# Helix 1, strand 4 and the adjoining loops of a minibinder against a PqqD family protein

The target was a PqqD family protein from unclassified Zetaproteobacteria; the sequence used may be one domain of it.

Target sequence: MPLPEHPEKIANLSSEELEGLDEVIYVRPDTGASFSLNLTAAAVLDLCDGKRSRTDIAGIIAGGTGGGTDMTRVCDDVDTILKQFVDCGLIRAAD

Starting minibinder, the first parent sequence: MVLSFEFKAEEKGGQLIFRATLVYEAEKDTIEVRKKMARALVVRWKKESKKVLAGRNFSPKFDVMPIDTEKKRVGGLIIFTLNAKAVPDEN

Modelled complex:
Amino acid sequence: MPLPEHPEKIANLSSEELEGLDEVIYVRPDTGASFSLNLTAAAVLDLCDGKRSRTDIAGIIAGGTGGGTDMTRVCDDVDTILKQFVDCGLIRAAD
Amino acid sequence: MVLSFEFKAEEKGGQLIFRATLVYEAEKDTIEVRKKMARALVVRWKKESKKVLAGRNFSPKFDVMPIDTEKKRVGGLIIFTLNAKAVPDEN
């Protein structure tokens, strides 16, 4: 499944962070579809603004981890998360 | 209002499979109600799954857990179902 080069999250997602539980709830207001994301996935989703490339997103995630993580692994992790987003409709699929 | 919660965990194919179901009743199924009830489901799921995972080397397989929704026409009941899995840690 092809990933968009500049991922963009679905408009008007409603969210609530579950303080102390390391999950963030997202609800699509148009369908009522609900999702629980871990903190890493939530961070990736927040970066999906339609302007950042997948590599841009990975770079920001890697910078947040203090630089001890292999960039190749971070890119793979971000791509895995983005595939989940496409599969469940949190971002748009590639044309 | 939450009417019931059910949690099941089973081990299949070297993985742990979790299923949590929450039934609630609401006069209007607004986005705010959905968010509140999804929170209630996930809080309960986290509590129960932590008990199952305690002392075991398993991790969640994916970073996104979809919550399936079924609306019962009689009584204004809404059923949330969350399915998740954990796999053995590599380390």

All structures and outcomes below were computed, not measured: each effect was read from a predicted complex and scored where the two proteins meet.

## The loops flanking strand 4

The first candidate carried I67T, in the loop after the binder's strand 4. After I67T, the predicted affinity for the target was far lower. In the parent sequence, Ile67 paired backbone to backbone with the target's Ser34 and rested its side chain on the same residue. The model did not settle on a reliable placement for the Thr67 variant, so no replacement contacts can be described. Threonine is smaller and more polar than isoleucine, which may have weakened the nonpolar contact here. The parent sequence was kept.

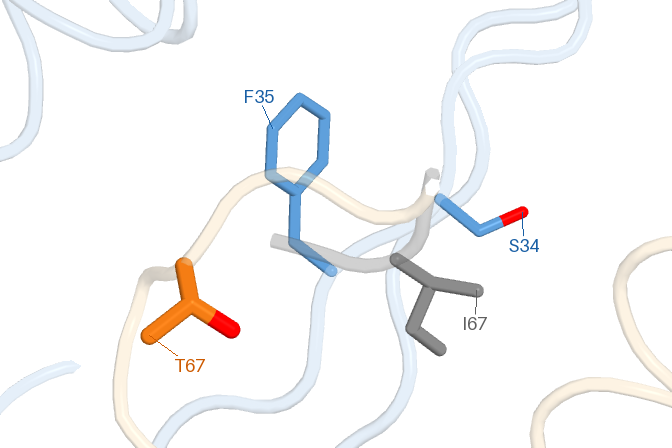
I67T, with the variant laid onto the earlier design's pose, near target Ser34 and Phe35; the old side chain is gray, the new one orange and the target's residues blue. Here and below, any dashes link polar atoms that lie close in one sampled model; the discussion ignores those that don't recur across predictions.

The next substitution was D63P, in the loop before strand 4. Introduced into the binder, D63P gave a predicted affinity that was essentially conserved. Asp63 had shared a backbone-to-backbone hydrogen bond with the target's Asn38, hydrogen-bonded through its side chain to Asn38 and Gln84, and packed against Ile81. Pro63 kept the backbone pairing and the Ile81 contact but lost the side-chain hydrogen bonds, which proline cannot form. Elsewhere, the binder's Pro66 gained a contact with target Cys88, which may have offset part of that loss. With no clear gain, the parent sequence stayed unchanged.

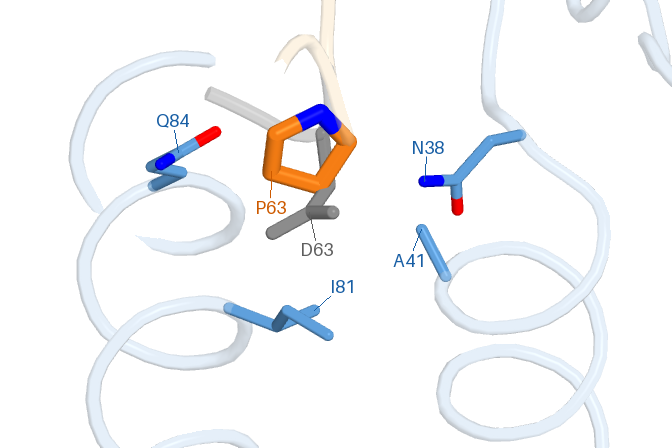
D63P beside target Asn38, Ala41, Ile81 and Gln84.

Position 67 was then changed to lysine. For the I67K variant, predicted affinity decreased greatly relative to the parent sequence. Once more the pairing and packing of Ile67 on target Ser34 could not be traced into the variant, because its predicted pose was unreliable. Lysine brings a positive charge where isoleucine had been nonpolar, and no acidic target residue had been in contact with this position; that mismatch is a plausible cause. The substitution was not carried forward.

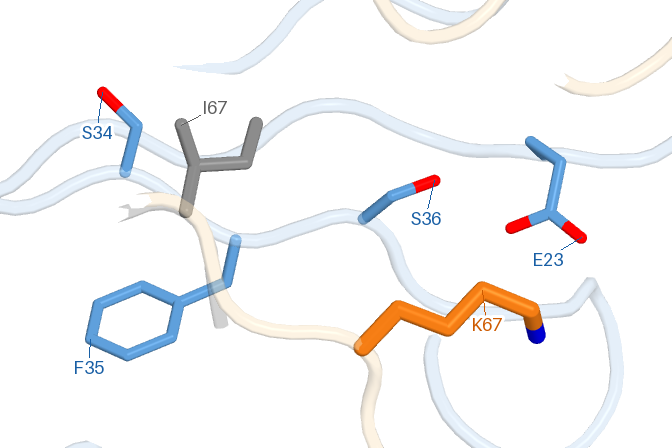
I67K, with the variant laid onto the earlier design's pose, near target Glu23, Ser34, Phe35 and Ser36.

## Helix 1

A38S altered the face of helix 1 that lies against the target. Model output for A38S indicated impaired binding, a plain rather than a large drop. Ala38 had packed on the target's Ile25. Ser38 kept that contact and added a hydrogen bond to target Ser34, while the binder's Arg34 gained one to the backbone of Thr31 and Ile67 reached Phe35. Against this, Lys35 no longer packed on Ser14, nor Asp63 on Ile81. The contact changes do not settle the matter, though a polar hydroxyl beside Ile25 may carry a cost. The parent sequence was retained.

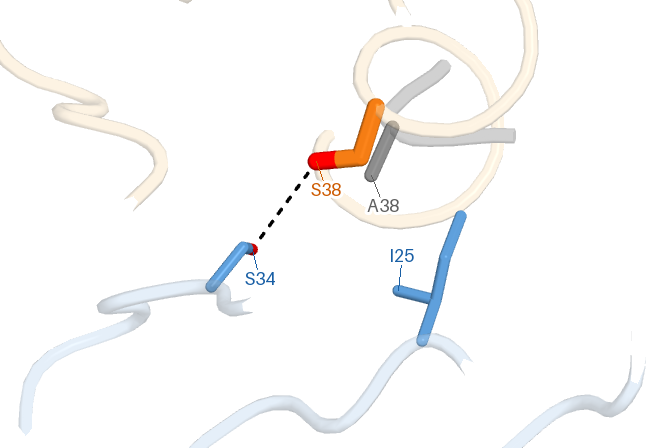
A38S beside target Ile25 and Ser34.

In the next candidate, R39L replaced a charged residue of helix 1 with a nonpolar one. After R39L, the predicted affinity was far lower. Arg39 had formed a salt bridge with the target's Glu16 and packed along Leu18. No dependable pose emerged for Leu39, so its own contacts remain unknown. Leucine has no charge with which to answer Glu16, and this probably contributed. The arginine was kept.

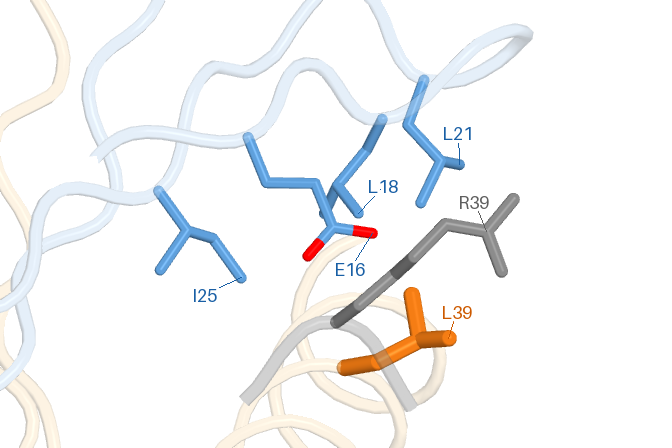
R39L near target Glu16, Leu18, Leu21 and Ile25.

K46P lay further along the same helix. Introduced into the binder, K46P gave a predicted affinity that was severely compromised. The side chain of Lys46 had hydrogen-bonded to the backbone of target Leu21, and had both packed on Glu23 and formed a salt bridge with it. The model could not place the proline variant with confidence. Proline is uncharged and cannot replace the salt bridge, a likely part of the loss. The parent sequence did not change.

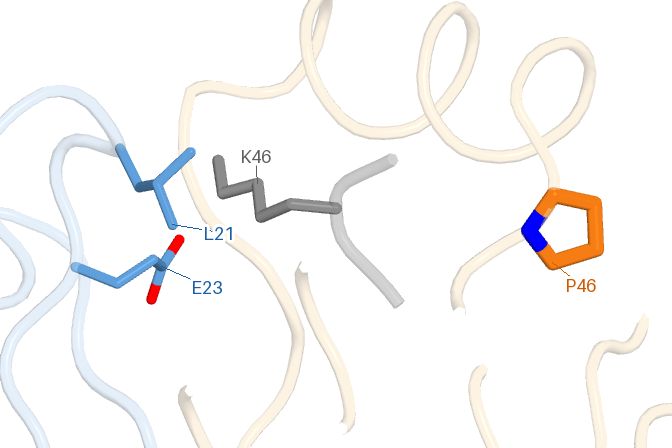
K46P, with the variant laid onto the earlier design's pose, near target Leu21 and Glu23.

A38E returned to the position facing Ile25. With A38E, predicted affinity fell far below that of the parent sequence. The small, nonpolar Ala38 had fitted against Ile25, whereas the glutamate variant gave no trustworthy pose. A larger, negatively charged side chain is probably a poor match for that nonpolar neighbor. The alanine stayed.

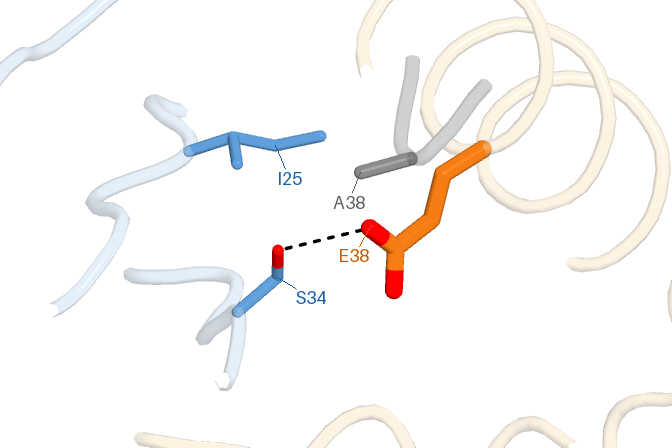
A38E near target Ile25 and Ser34.

## Strand 4 and the residue before Asp63

V64L exchanged one nonpolar residue of strand 4 for another. Model output for V64L showed predicted binding that was practically unaltered. Val64 had packed on the target's Phe35, Leu37, Gln84 and Phe85, and its backbone had hydrogen-bonded to Gln84. Leu64 kept Leu37 and Phe85, lost Phe35 and both interactions with Gln84, and picked up Cys88. The new nonpolar contact may have roughly balanced the losses. The substitution was not carried forward.

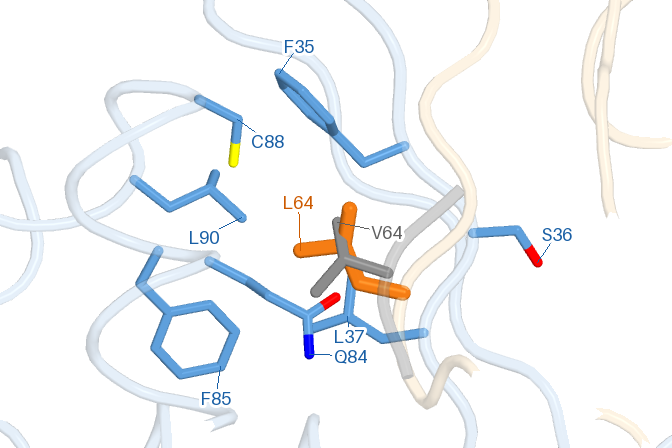
V64L among target Phe35, Ser36, Leu37, Gln84, Phe85, Cys88 and Leu90.

F62N changed the loop residue just before Asp63. After F62N, the predicted affinity was far higher. Phe62 had made no lasting contact with the target. Asn62 formed a hydrogen bond to target Asn38 through its backbone, while Lys35 gave up its packing on Ser14. Because the new bond came from the backbone, the asparagine side chain cannot be credited with it directly; a smaller, polar residue may simply suit this loop better than an unpartnered aromatic ring. The candidate became the new parent sequence.

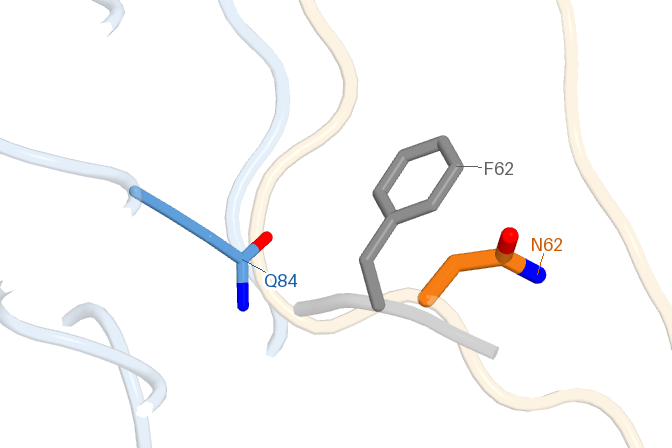
F62N near target Gln84.

On that background, V64N put a polar residue into strand 4. Introduced into the binder, V64N gave a predicted affinity that was heavily compromised. Val64 now packed on the target's Leu37, Gln84 and Phe85; Asn64 made only faint contact with Asn38, Ala41 and Ile81. The hydrogen bonds that Asn62 and Asp63 had formed with target Asn38 also disappeared. A polar amide is a poor substitute for a nonpolar side chain beside leucine and phenylalanine, which probably explains part of the drop. Val64 was retained.

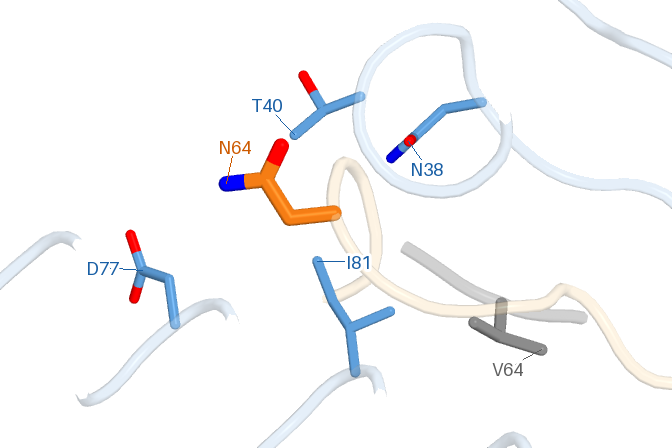
V64N, with the old binder laid onto the new pose, near target Asn38, Thr40, Asp77 and Ile81.

## Helix 1 and strand 6

K46E reversed the charge at position 46. For K46E, predicted affinity was much decreased relative to the parent sequence. Lys46 had bridged to target Glu23 and hydrogen-bonded to the backbone of Leu21, but the glutamate variant yielded no reliable pose. Two negative charges would be expected to repel each other here. The lysine remained in place.

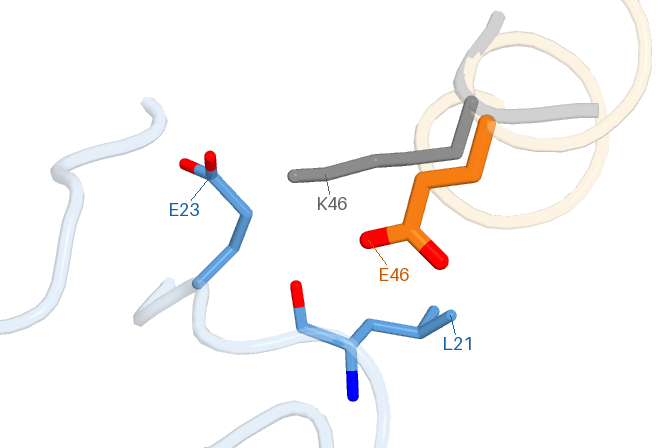
K46E, with the variant laid onto the earlier design's pose, near target Leu21 and Glu23.

V42A shortened a nonpolar side chain on helix 1. Model output for V42A pointed to strongly impaired binding. Val42 had packed on the target's Leu18, Glu23 and Ile25, whereas Ala42 made only slight contact with Leu18, Ile25 and Ser36. Asp63 gained packing on Gln84 and Val64 on Phe35, but the backbone hydrogen bond from Asn62 to Asn38 was lost. Alanine is probably too small to fill the space valine had occupied. The substitution was dropped.

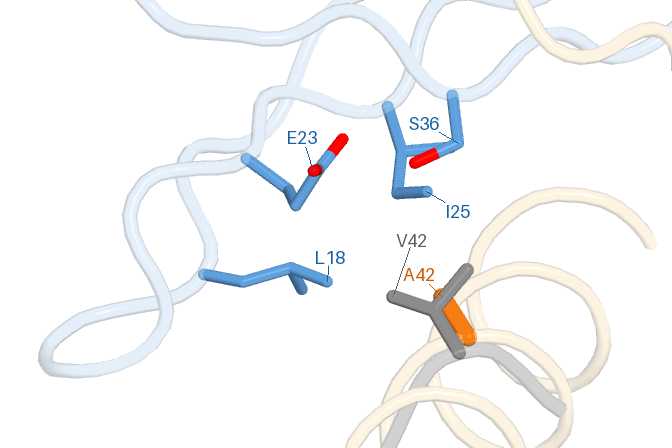
V42A near target Leu18, Glu23, Ile25 and Ser36.

F80W enlarged an aromatic residue on strand 6. After F80W, the predicted affinity was far lower. Phe80 had touched the target's Ser34 only lightly, and Trp80 packed on it more firmly. The contacts alone would not suggest so large a loss; the greater bulk of tryptophan may have been hard to accommodate, but this remains uncertain. Phe80 was kept.

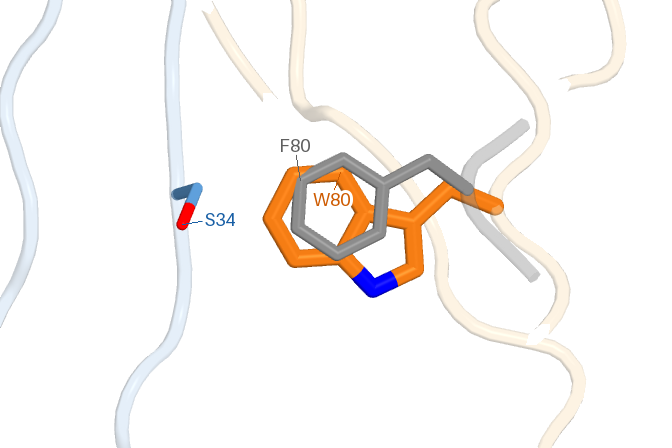
F80W beside target Ser34.

## Strand 2 and the approach to strand 4

V23K fell on strand 2, away from the interface. Introduced into the binder, V23K gave a predicted affinity that was improved, by a plain margin. Neither Val23 nor Lys23 held any lasting contact with the target. The one recorded difference was that Lys35 again packed on target Ser14. Any benefit was therefore indirect, and the contacts do not show how it arose. The substitution was carried into the new parent sequence.

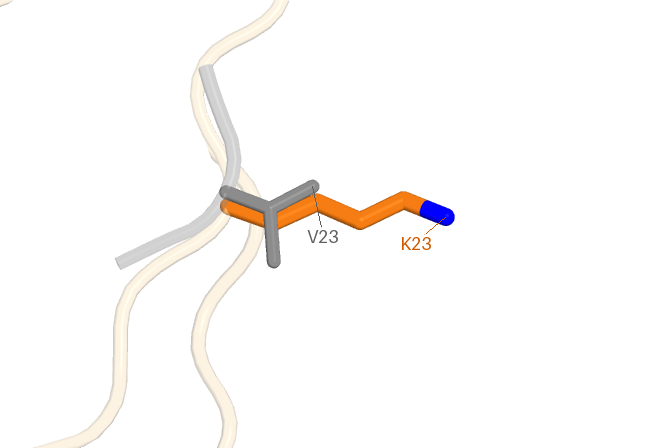
V23K, with no target residue close enough to be drawn.

D63L brought a nonpolar residue to the loop before strand 4. With D63L, predicted affinity decreased relative to the parent sequence. Asp63 had paired through its backbone with the target's Asn38, hydrogen-bonded to Asn38 through its side chain, and packed on Ile81. Leu63 kept the pairing and the packing but not the side-chain bond. Leucine has no polar group with which to restore it, and here no new contact compensated. Asp63 was retained.

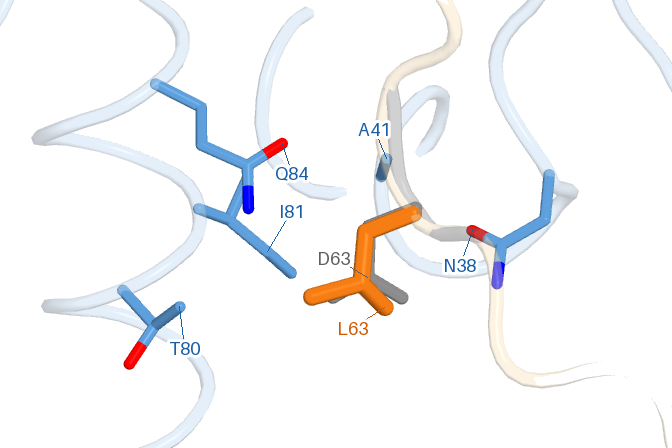
D63L near target Asn38, Ala41, Thr80, Ile81 and Gln84.

V64I made a conservative change in strand 4. Model output for V64I indicated impaired binding. Ile64 packed on the same target residues as Val64, namely Leu37, Gln84 and Phe85, and the only listed loss was the packing of Lys35 on Ser14. These contacts scarcely explain the result. Nor does size alone, since the equally large leucine had come out level on an earlier parent. Valine stayed.

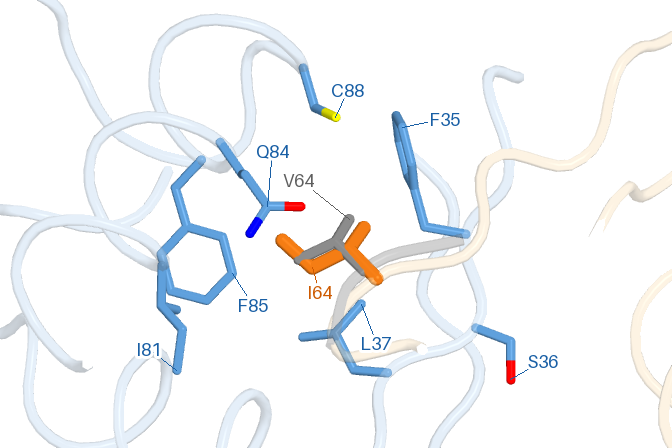
V64I among target Phe35, Ser36, Leu37, Ile81, Gln84, Phe85 and Cys88.

## Positions 34, 62 and 88

R34S truncated a long, charged residue on helix 1. After R34S, the predicted affinity was lower. The binder's Arg34 had hydrogen-bonded through its side chain to the backbone of target Gly32; the binder's new Ser34 only grazed the target's own Ser34. Asp63 and the backbone of Val64 each gained a hydrogen bond to Gln84, without making up the difference. Serine is probably too short to replace the arginine contact. The parent sequence stood.

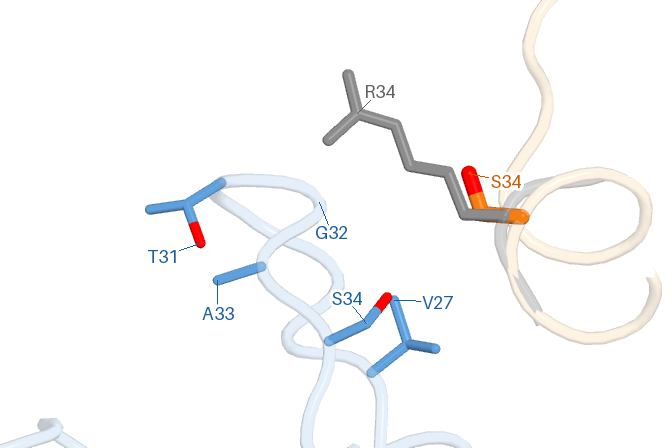
R34S near target Val27, Thr31, Gly32, Ala33 and Ser34.

N62K placed a long, charged side chain at position 62. Introduced into the binder, N62K gave a predicted affinity that was badly compromised. The backbone hydrogen bond from Asn62 to target Asn38 was lost, and Lys62 only skimmed Asn38 and Gln84. Asp63 and the backbone of Val64 again gained hydrogen bonds to Gln84. Lysine's size and its charge, which met no acidic partner, may both have been unfavorable. Asn62 was kept.

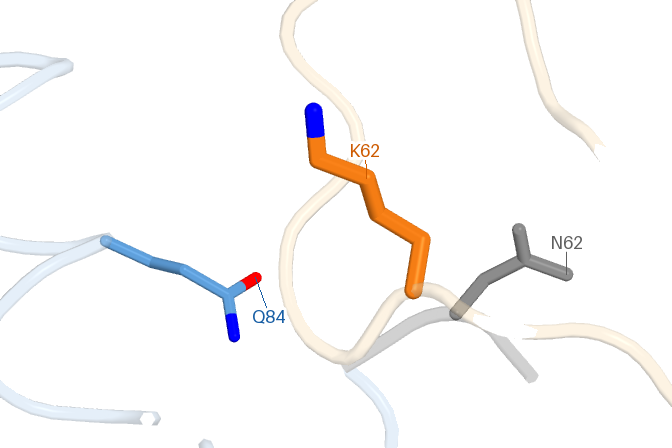
N62K near target Gln84.

P88Y changed a residue of strand 6. With P88Y, predicted affinity increased relative to the parent sequence, again by a plain margin. Neither Pro88 nor Tyr88 made lasting contact with the target. Elsewhere, Arg34 packed on Val27, Asn62 packed on Gln84, and the backbone of Asp63 hydrogen-bonded to Gln84. In exchange, Lys46 lost its hydrogen bond to the backbone of Leu21, and Asn62 its backbone bond to Asn38. The effect must be indirect, and its cause is unclear. The candidate replaced the parent sequence.

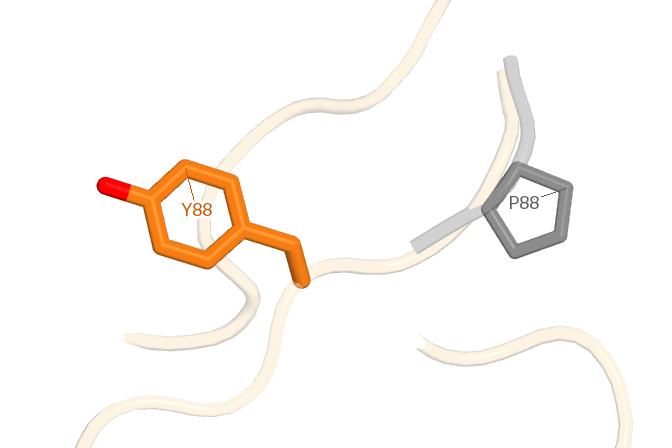
P88Y, with the old binder laid onto the new pose and no target residue close enough to be drawn.

## The final complex

The best design overall combined F62N, V23K and P88Y, and its predicted affinity was far higher than that of the starting minibinder.

Final sequence: MVLSFEFKAEEKGGQLIFRATLKYEAEKDTIEVRKKMARALVVRWKKESKKVLAGRNFSPKNDVMPIDTEKKRVGGLIIFTLNAKAVYDEN

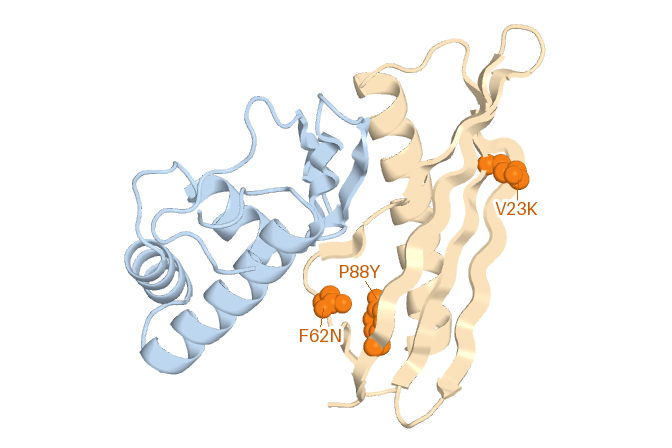
The whole final complex, with the target pale blue, the binder pale orange and the side chains that differ from the start shown as orange spheres.

## What this target favors in a binder

The predictions favor a helix that matches charge with charge and keeps its nonpolar contacts compact. Positions 39 and 46 call for positive side chains facing target Glu16 and Glu23; leucine at the first, and proline or glutamate at the second, were strongly disfavored. Position 34 favors a long arginine that reaches Gly32. Between them, position 42 needs valine's bulk against Leu18 and Ile25, and position 38 a small, nonpolar alanine beside Ile25. Ile31, Lys35 and Val43 also touched the target, but were never varied.

Around strand 4, position 64 favors a nonpolar side chain near Leu37 and Phe85. Valine was the safest choice, leucine came out level on the first parent, and asparagine is best avoided. Position 67 favors isoleucine over threonine or lysine. Position 63 was more tolerant: aspartate was preferred to leucine, but proline matched it in the starting background. At position 62, asparagine was favored over both phenylalanine and lysine. Met65 and Pro66 contributed contacts but were not tested.

Residues away from the interface mattered too. Lysine at 23 and tyrosine at 88 were each predicted to help without touching the target, while tryptophan at 80 was strongly disfavored despite firmer contact. Counting contacts is therefore not enough to judge a substitution, and these indirect effects are the least certain lessons here.